Antibody Fv design against a Pseudomonas carrier domain-containing protein

The starting design was an antibody Fv that sat against a mostly helical face of the target, a carrier domain-containing protein from Pseudomonas. All structures and effects on binding described here came from a structure prediction model, and none was measured.

Target sequence: MAEIWADVLKVERVGLSDDFFELGGHSLLATQLISRIHTGLGIDIPLRLIFEKPQLNEFIQAFASSGLSLTEDGLSDIEKMMNEMAGI

Starting design: VH: EVQLVESGGGLVRPGRSLRLSCTVSGFISDDDGMSWVRQAPGKGLEWISFIDGKAFNYTKEYAASVKGRFTISRDDSKNIAYLQMNSLKTEDTAVYYCTRDVIVETPSGPITVMDVWGQGTTVTVSS VL: DIQMTQSPSSLSASVGDRVTITCRTSQDVGNLLAWYQQKPGKAPKLLIFDASRLQTGVPSRFSGSGSGTVFTLTISSLQPEDFAAYYCQQLYSTPLTFGQGTRLEIK

The predicted pose of the binder on its target:
């Protein structure tokens, strides 16, 4: 997930507490982010999520709690990201 | 039906300021953005700025040719977008168009489309 | 900045001809490319978005193709009302650059 954000935002790294809009995000990059997450991780994410949860950690956690439409591969990737956020 | 009407163009001397307005009639969503595009006489189109809707915290972007001199803003209560143009130069002479920037769903995900354009307003910067 | 180069810069064609205009981008823009028509003294009008999707109300003789760095706009049977300038635009990254335009003259 952090790598997709970094590539879309054209930044070297994205940390768990970084904010999409503070890193230079806007609607054009938000639409590309959602499309890349869909093709890269198999996860369907509503566009509204990035402006409701603009921090990377909050954005990732929203999948687990909101009941978003997820593929089997996408669920595995979310689980890995949540473990990374917990410091495992 | 959405319509855009630009106003505020005119003749000004270099170094002066001018404020353009883009009045929107019809419905515009919180997700919808607004752009300004200009066209110098006999030349092509140049994108110069956009402002996002409320849903994206009204984030703004500028072309390098105008950054630091032009400011885009919007007042959703009045359905108006603005372009404040400071420190005008002769190369800013153009017809200025505003556009509605909508988000369209596609099978590969959402995309941005500049689907509605105003008629343009003419700015002439001449000594 | 992503540079956009259209070819040809101008052309003349007859009613009924098939016309092709090419847009080349300096970087991969995926499918995030639009085509516009602009008649003299008028605002641009969206024809094609997402490289190949036809805007509502645009005649089916207009089509777009390509991806990445090379895109084409095709008019399958040229009509008198198609006399205009045509522009491509990438919507991949700011600044949202346009091609320099192609002027189509109809004899």
């Amino acid at each position: 997930m952090a790598e997709i954000w970094a590539d879309v935002l054209k930044v070297e790294r994205v940390g768990l507490s970084d904010d999409f809009f503070e890193l230079g995000g806007h609607s054009l990059l938000a639409t590309q982010l959602i499309s890349r997450i869909h093709t890269g991780l198999g996860i369907d994410i509503p566009l509204r999520l990035i402006f409701e949860k603009p921090q990377l950690n909050e954005f990732i956690q929203a999948f687990a709690s909101s009941g978003l439409s997820l593929t089997e591969d996408g669920l595995s990737d979310i689980e890995k990201m949540m473990n990374e956020m917990a410091g495992i | 039906e959405v319509q855009l009407v630009e106003s505020g163009g005119g003749l000004v001397r270099p170094g002066r300021s001018l404020r353009l307005s883009c009045t929107v009639s019809g419905f515009i969503s919180d997700d919808d953005g607004m752009s300004w595009v200009r066209q110098a006489p006999g030349k092509g189109l140049e994108w110069i700025s956009f402002i996002d809707g409320k849903a994206f915290n009204y984030t703004k972007e500028y072309a390098a040719s105008v950054k630091g001199r032009f400011t885009i803003s919007r007042d959703d209560s009045k359905n108006i977008a603005y372009l404040q143009m400071n420190s005008l130069k002769t190369e800013d002479t153009a017809v200025y168009y505003c556009t509605r920037d909508v988000i369209v769903e596609t099978p590969s995900g959402p995309i941005t489309v500049m689907d509605v354009w105003g008629q343009g307003t003419t700015v002439t910067v001449s000594s | 900045d992503i540079q956009m180069t259209q070819s040809p810069s101008s052309l003349s064609a007859s009613v009924g001809d098939r016309v092709t205009i090419t847009c080349r981008t300096s970087q991969d823009v995926g499918n995030l490319l639009a085509w516009y028509q602009q008649k003299p003294g008028k605002a641009p009008k969206l024809l094609i978005f997402d490289a190949s999707r036809l805007q509502t109300g645009v005649p089916s003789r207009f089509s777009g193709s390509g991806s990445g760095t090379v895109f084409t706009l095709t008019i399958s049977s040229l009509q008198p009302e198609d006399f205009a300038a045509y522009y491509c635009q990438q919507l991949y990254s700011t600044p949202l650059t346009f091609g320099q335009g192609t002027r189509l003259e109809i004899k």

Residues are numbered sequentially along each chain, not by an antibody scheme. In CDR-H2, heavy F56 lay against target F21, S27, A30, L47 and F51, heavy A55 touched target F51, and heavy D52 hydrogen-bonded to target S27. Heavy F50, T59 and E61 surrounded target H26. From CDR-H3, heavy I103 and P110 covered target T31, I34 and L47, and the backbone of heavy S108 bonded to target S35. Light L32 and Y92 met target Q32. Each mutant was made from, and compared with, the best design so far, called the incumbent.

The first mutant carried light T94L, at a CDR-L3 threonine that grazed target H26 and L28. It performed on a par with the incumbent in silico and was not kept. Leucine rested more fully against both residues, but the added contact brought no evident benefit.

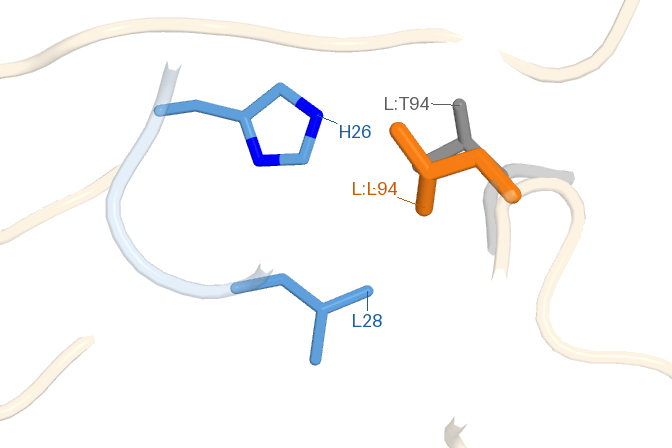
Light T94L beside target H26 and L28, with the old side chain in gray, the new one in orange and target residues in blue. Here and below, any dashes link polar atoms that lie close in one sampled model; the text goes by what most predictions agree on, which may be fewer bonds.

Heavy N57R replaced a CDR-H2 asparagine that only brushed target F21. The mutant outperformed the starting design by a wide margin in silico and became the incumbent. Arginine lay against target F21 and formed a salt bridge with target D19, while the bond from heavy S108 to target S35 was lost. The likely advantage was a side chain long enough to cover an aromatic ring and still reach a polar partner.

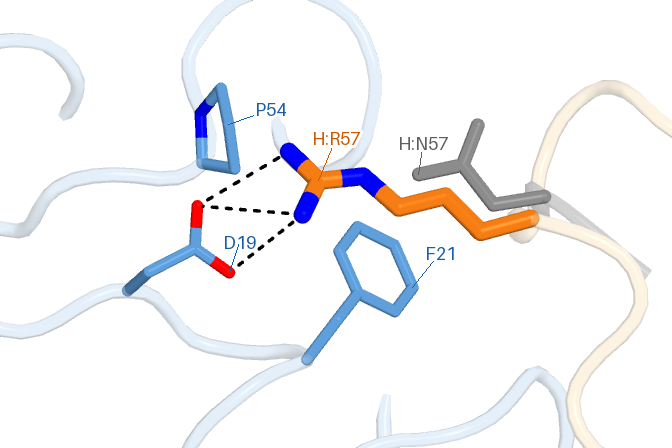
Heavy N57R with target D19, F21 and P54.

Heavy F50D put an aspartate in place of a CDR-H2 ring that rested on target H26. In silico the result was about level, and the incumbent stayed. Aspartate made no steady contact with the target, which suggested that the ring's contact had contributed little.

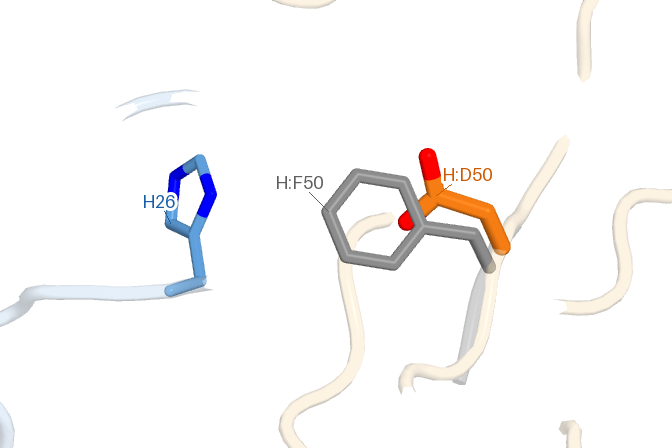
Heavy F50D next to target H26.

Heavy D52Y changed the aspartate that sat against target S27 and hydrogen-bonded to both its side chain and its backbone. This mutant severely underperformed in silico and was dropped. The model could not place it on the target with confidence. Tyrosine was probably too bulky for the spot and unable to reproduce the carboxylate's short-range bonds.

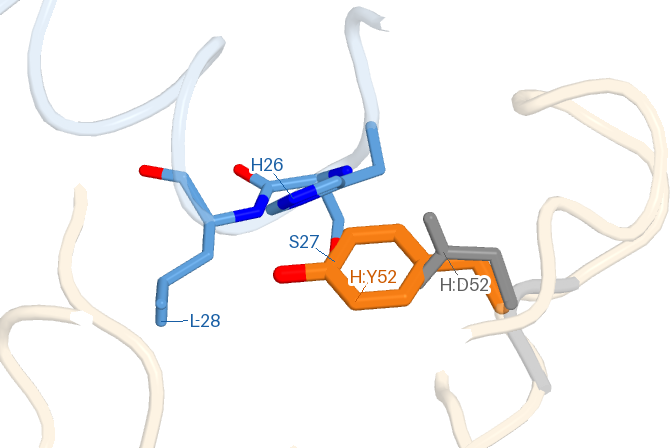
Heavy D52Y laid onto the incumbent's pose, with target H26, S27 and L28.

In CDR-L3, light L96F enlarged a leucine that made only glancing contact with target L28. It heavily underperformed the incumbent in silico and was discarded. The ring did settle against target L28, and heavy T59 gained contact with target H26, but light Y92 no longer packed against target Q32. These shifts did not clearly explain so large a drop, though a bigger residue near the junction of the two chains may have disturbed the loops.

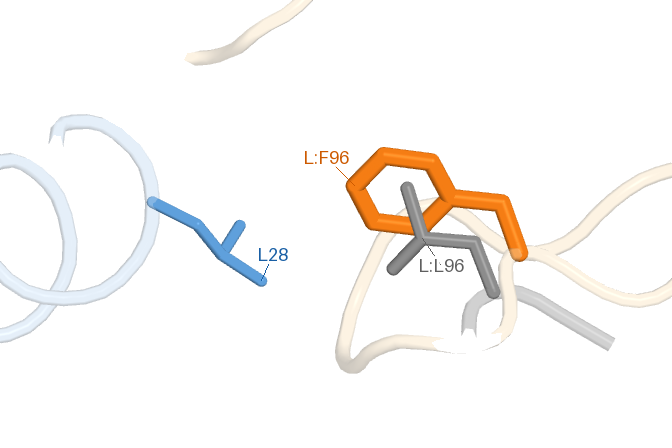
Light L96F beside target L28.

Heavy P110V replaced the CDR-H3 proline lying on target T31 and I34. The mutant underperformed in silico and was set aside. Valine kept both contacts, but heavy F56 lost target A30 and heavy I103 lost target T31. Proline's rigid backbone may have held the loop in a shape that helped the neighboring contacts form.

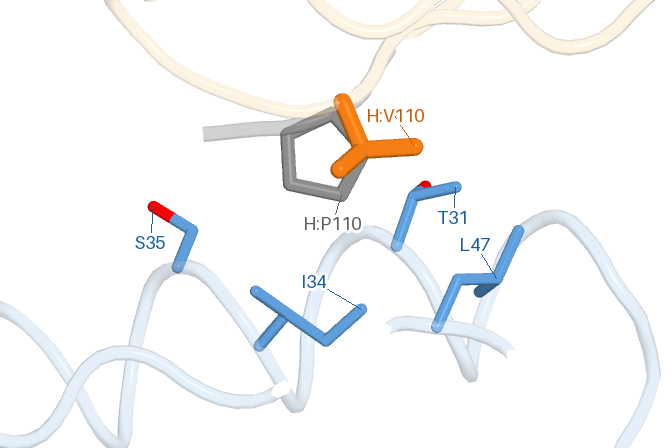
Heavy P110V with target T31, I34, S35 and L47.

Heavy D52N returned to the aspartate bonded to target S27, this time exchanging it for its neutral amide. In silico it underperformed drastically, so the aspartate was retained. As with tyrosine, no reliable binding pose emerged. Because asparagine is nearly the same size as aspartate, bulk could not account for both results. The charged carboxylate itself probably mattered, accepting hydrogen bonds from the serine hydroxyl and a backbone NH near the start of a target helix.

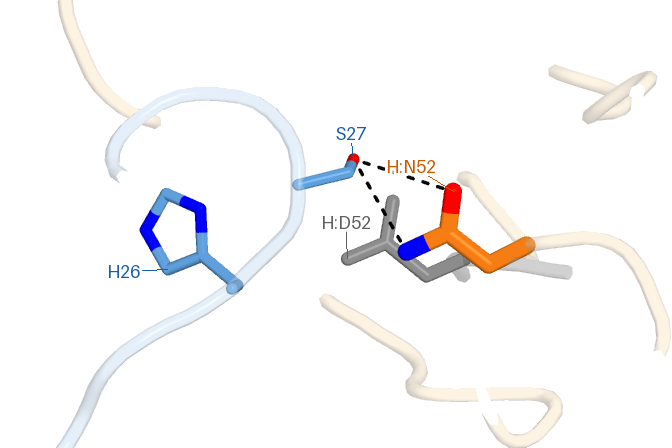
Heavy D52N with target H26 and S27.

Heavy S108D altered a CDR-H3 serine that by then only skimmed target S35 and H38. The mutant matched the incumbent in silico and was not carried forward. The backbone hydrogen bond to target S35 returned, and light L32 gained contact with target Q32. Both were apparently peripheral to the predicted binding.

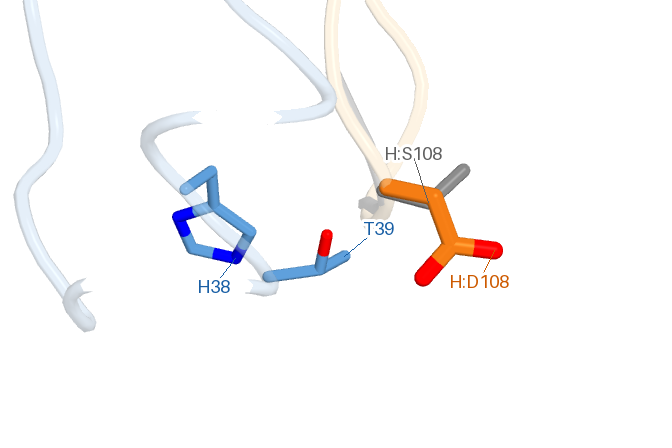
Heavy S108D near target H38 and T39.

Heavy F56W enlarged the ring that lay among target F21, S27, A30, L47 and F51. It outperformed the incumbent in silico and took its place, with heavy R57 carried along. Tryptophan touched the same residues, and its broader ring probably filled this largely hydrophobic patch more completely. Heavy R57 also traded its salt bridge with target D19 for a hydrogen bond to the backbone of target F51, so that particular salt bridge seemed dispensable.

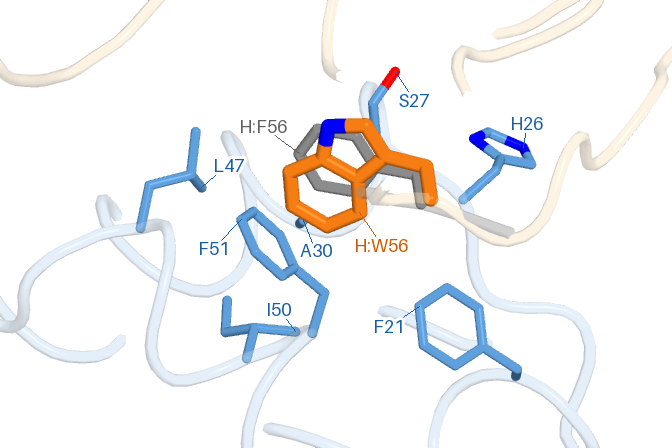
Heavy F56W among target F21, H26, S27, A30, L47, I50 and F51.

Light N31R changed a CDR-L1 asparagine that had no steady target contact. The mutant neither outperformed nor underperformed in silico, and the incumbent stood. Arginine found no lasting partner either, presumably because the position lay outside the interface.

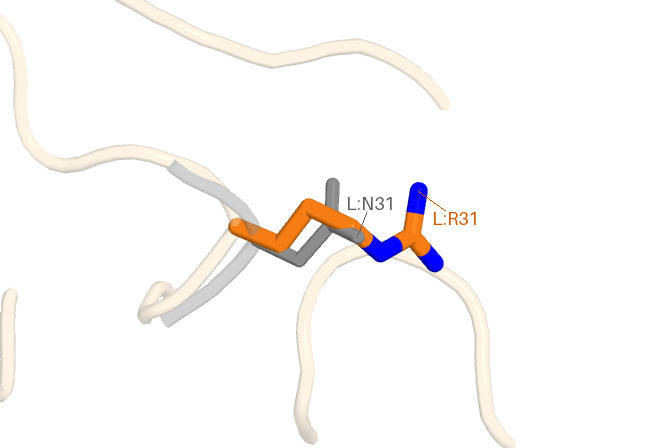
Light N31R, with no target residue close enough to be drawn.

Light T94I revisited the CDR-L3 threonine, which now just grazed target L28. Performance in silico was essentially unchanged, and threonine stayed. Isoleucine made fuller contact with target L28, but as with leucine earlier, extra hydrophobic surface here appeared to add little.

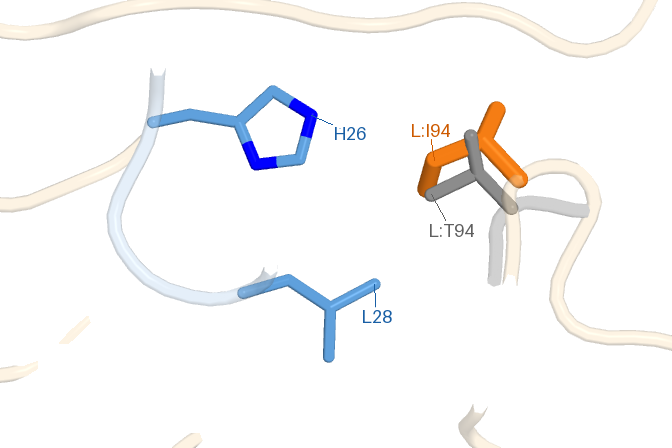
Light T94I beside target H26 and L28.

Heavy A55F put a ring on the CDR-H2 alanine that touched target F51. It ran about even with the incumbent in silico and was not adopted. Phenylalanine contacted the same residue and no others, suggesting a rim position with room for bulk but little to bury it against.

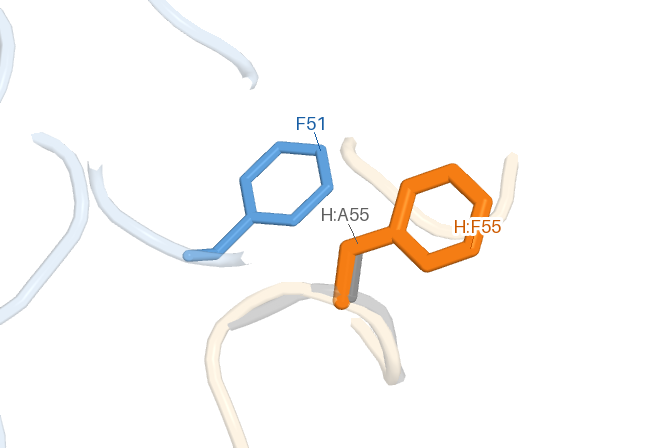
Heavy A55F next to target F51.

Light Y92T replaced a CDR-L3 tyrosine that lay against target Q32 and hydrogen-bonded to it through its own backbone. The two designs were comparable in silico, so the incumbent remained. Threonine lost the packing but preserved the backbone bond, implying that the aromatic ring was not needed.

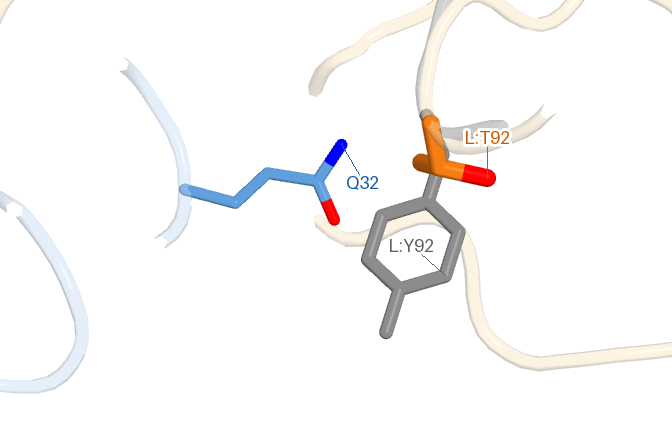
Light Y92T with target Q32.

Heavy R57L swapped out the arginine that covered target F21 and bonded to the backbone of target F51. The mutant underperformed by a large margin in silico and was rejected. Leucine still lay on target F21 but could not make the hydrogen bond, and heavy A55 lost target F51. New contacts from heavy F50 and light L96 to target L28 did not compensate. Taken with the original asparagine, this suggested that the position needed both length and a polar tip.

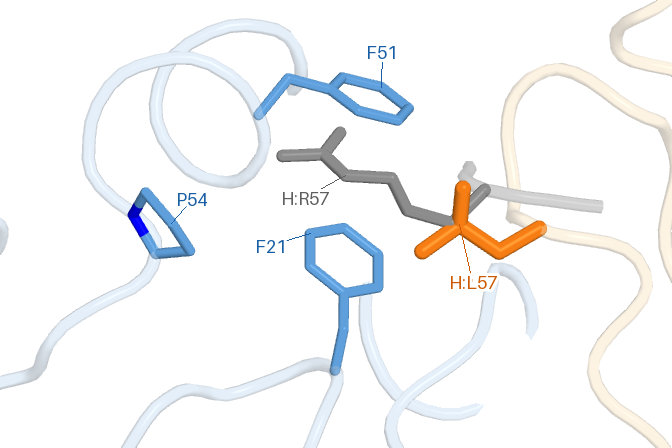
Heavy R57L with target F21, F51 and P54.

Heavy W56H put a histidine in place of the tryptophan nestled among target F21, S27, A30, L47 and F51. In silico it greatly underperformed the incumbent, and tryptophan was kept. The model found no dependable pose for the complex. Histidine is smaller and more polar than either phenylalanine or tryptophan, and probably covered the hydrophobic patch poorly.

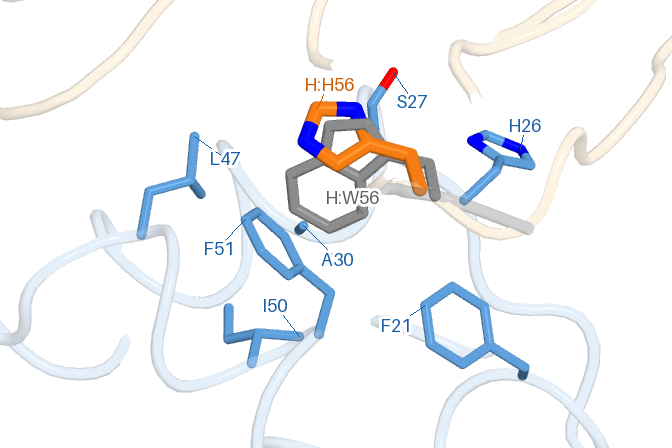
Heavy W56H laid onto the incumbent's pose, with target F21, H26, S27, A30, L47, I50 and F51.

The best design overall carried heavy N57R and heavy F56W, with the light chain unchanged. It far outperformed the starting design in silico, although its predicted interface was only moderately confident.

Final design: VH: EVQLVESGGGLVRPGRSLRLSCTVSGFISDDDGMSWVRQAPGKGLEWISFIDGKAWRYTKEYAASVKGRFTISRDDSKNIAYLQMNSLKTEDTAVYYCTRDVIVETPSGPITVMDVWGQGTTVTVSS VL: DIQMTQSPSSLSASVGDRVTITCRTSQDVGNLLAWYQQKPGKAPKLLIFDASRLQTGVPSRFSGSGSGTVFTLTISSLQPEDFAAYYCQQLYSTPLTFGQGTRLEIK

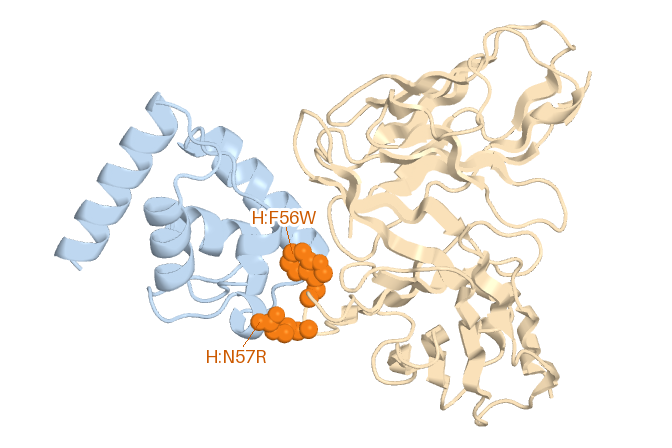
The final complex, with the target in pale blue, the binder in pale orange and the side chains that differ from the start as orange spheres.

Against this target, the predictions favored an interface centered on CDR-H2. They called for aspartate at heavy 52 to bond with target S27, and a large hydrophobic aromatic at heavy 56, with tryptophan the best tried, to cover target F21, A30, L47 and F51. At heavy 57 they favored arginine, which could lie across target F21 and reach a polar partner. In CDR-H3, proline was preferred at heavy 110, over target T31, I34 and L47. The changes tried at heavy 50, 55 and 108 and at light 31, 92 and 94 made little predicted difference, even when they added contacts. The changes to avoid, by these predictions, were removing the carboxylate at heavy 52, a small polar ring at heavy 56, a purely hydrophobic side chain at heavy 57, valine at heavy 110 and a bulky aromatic at light 96.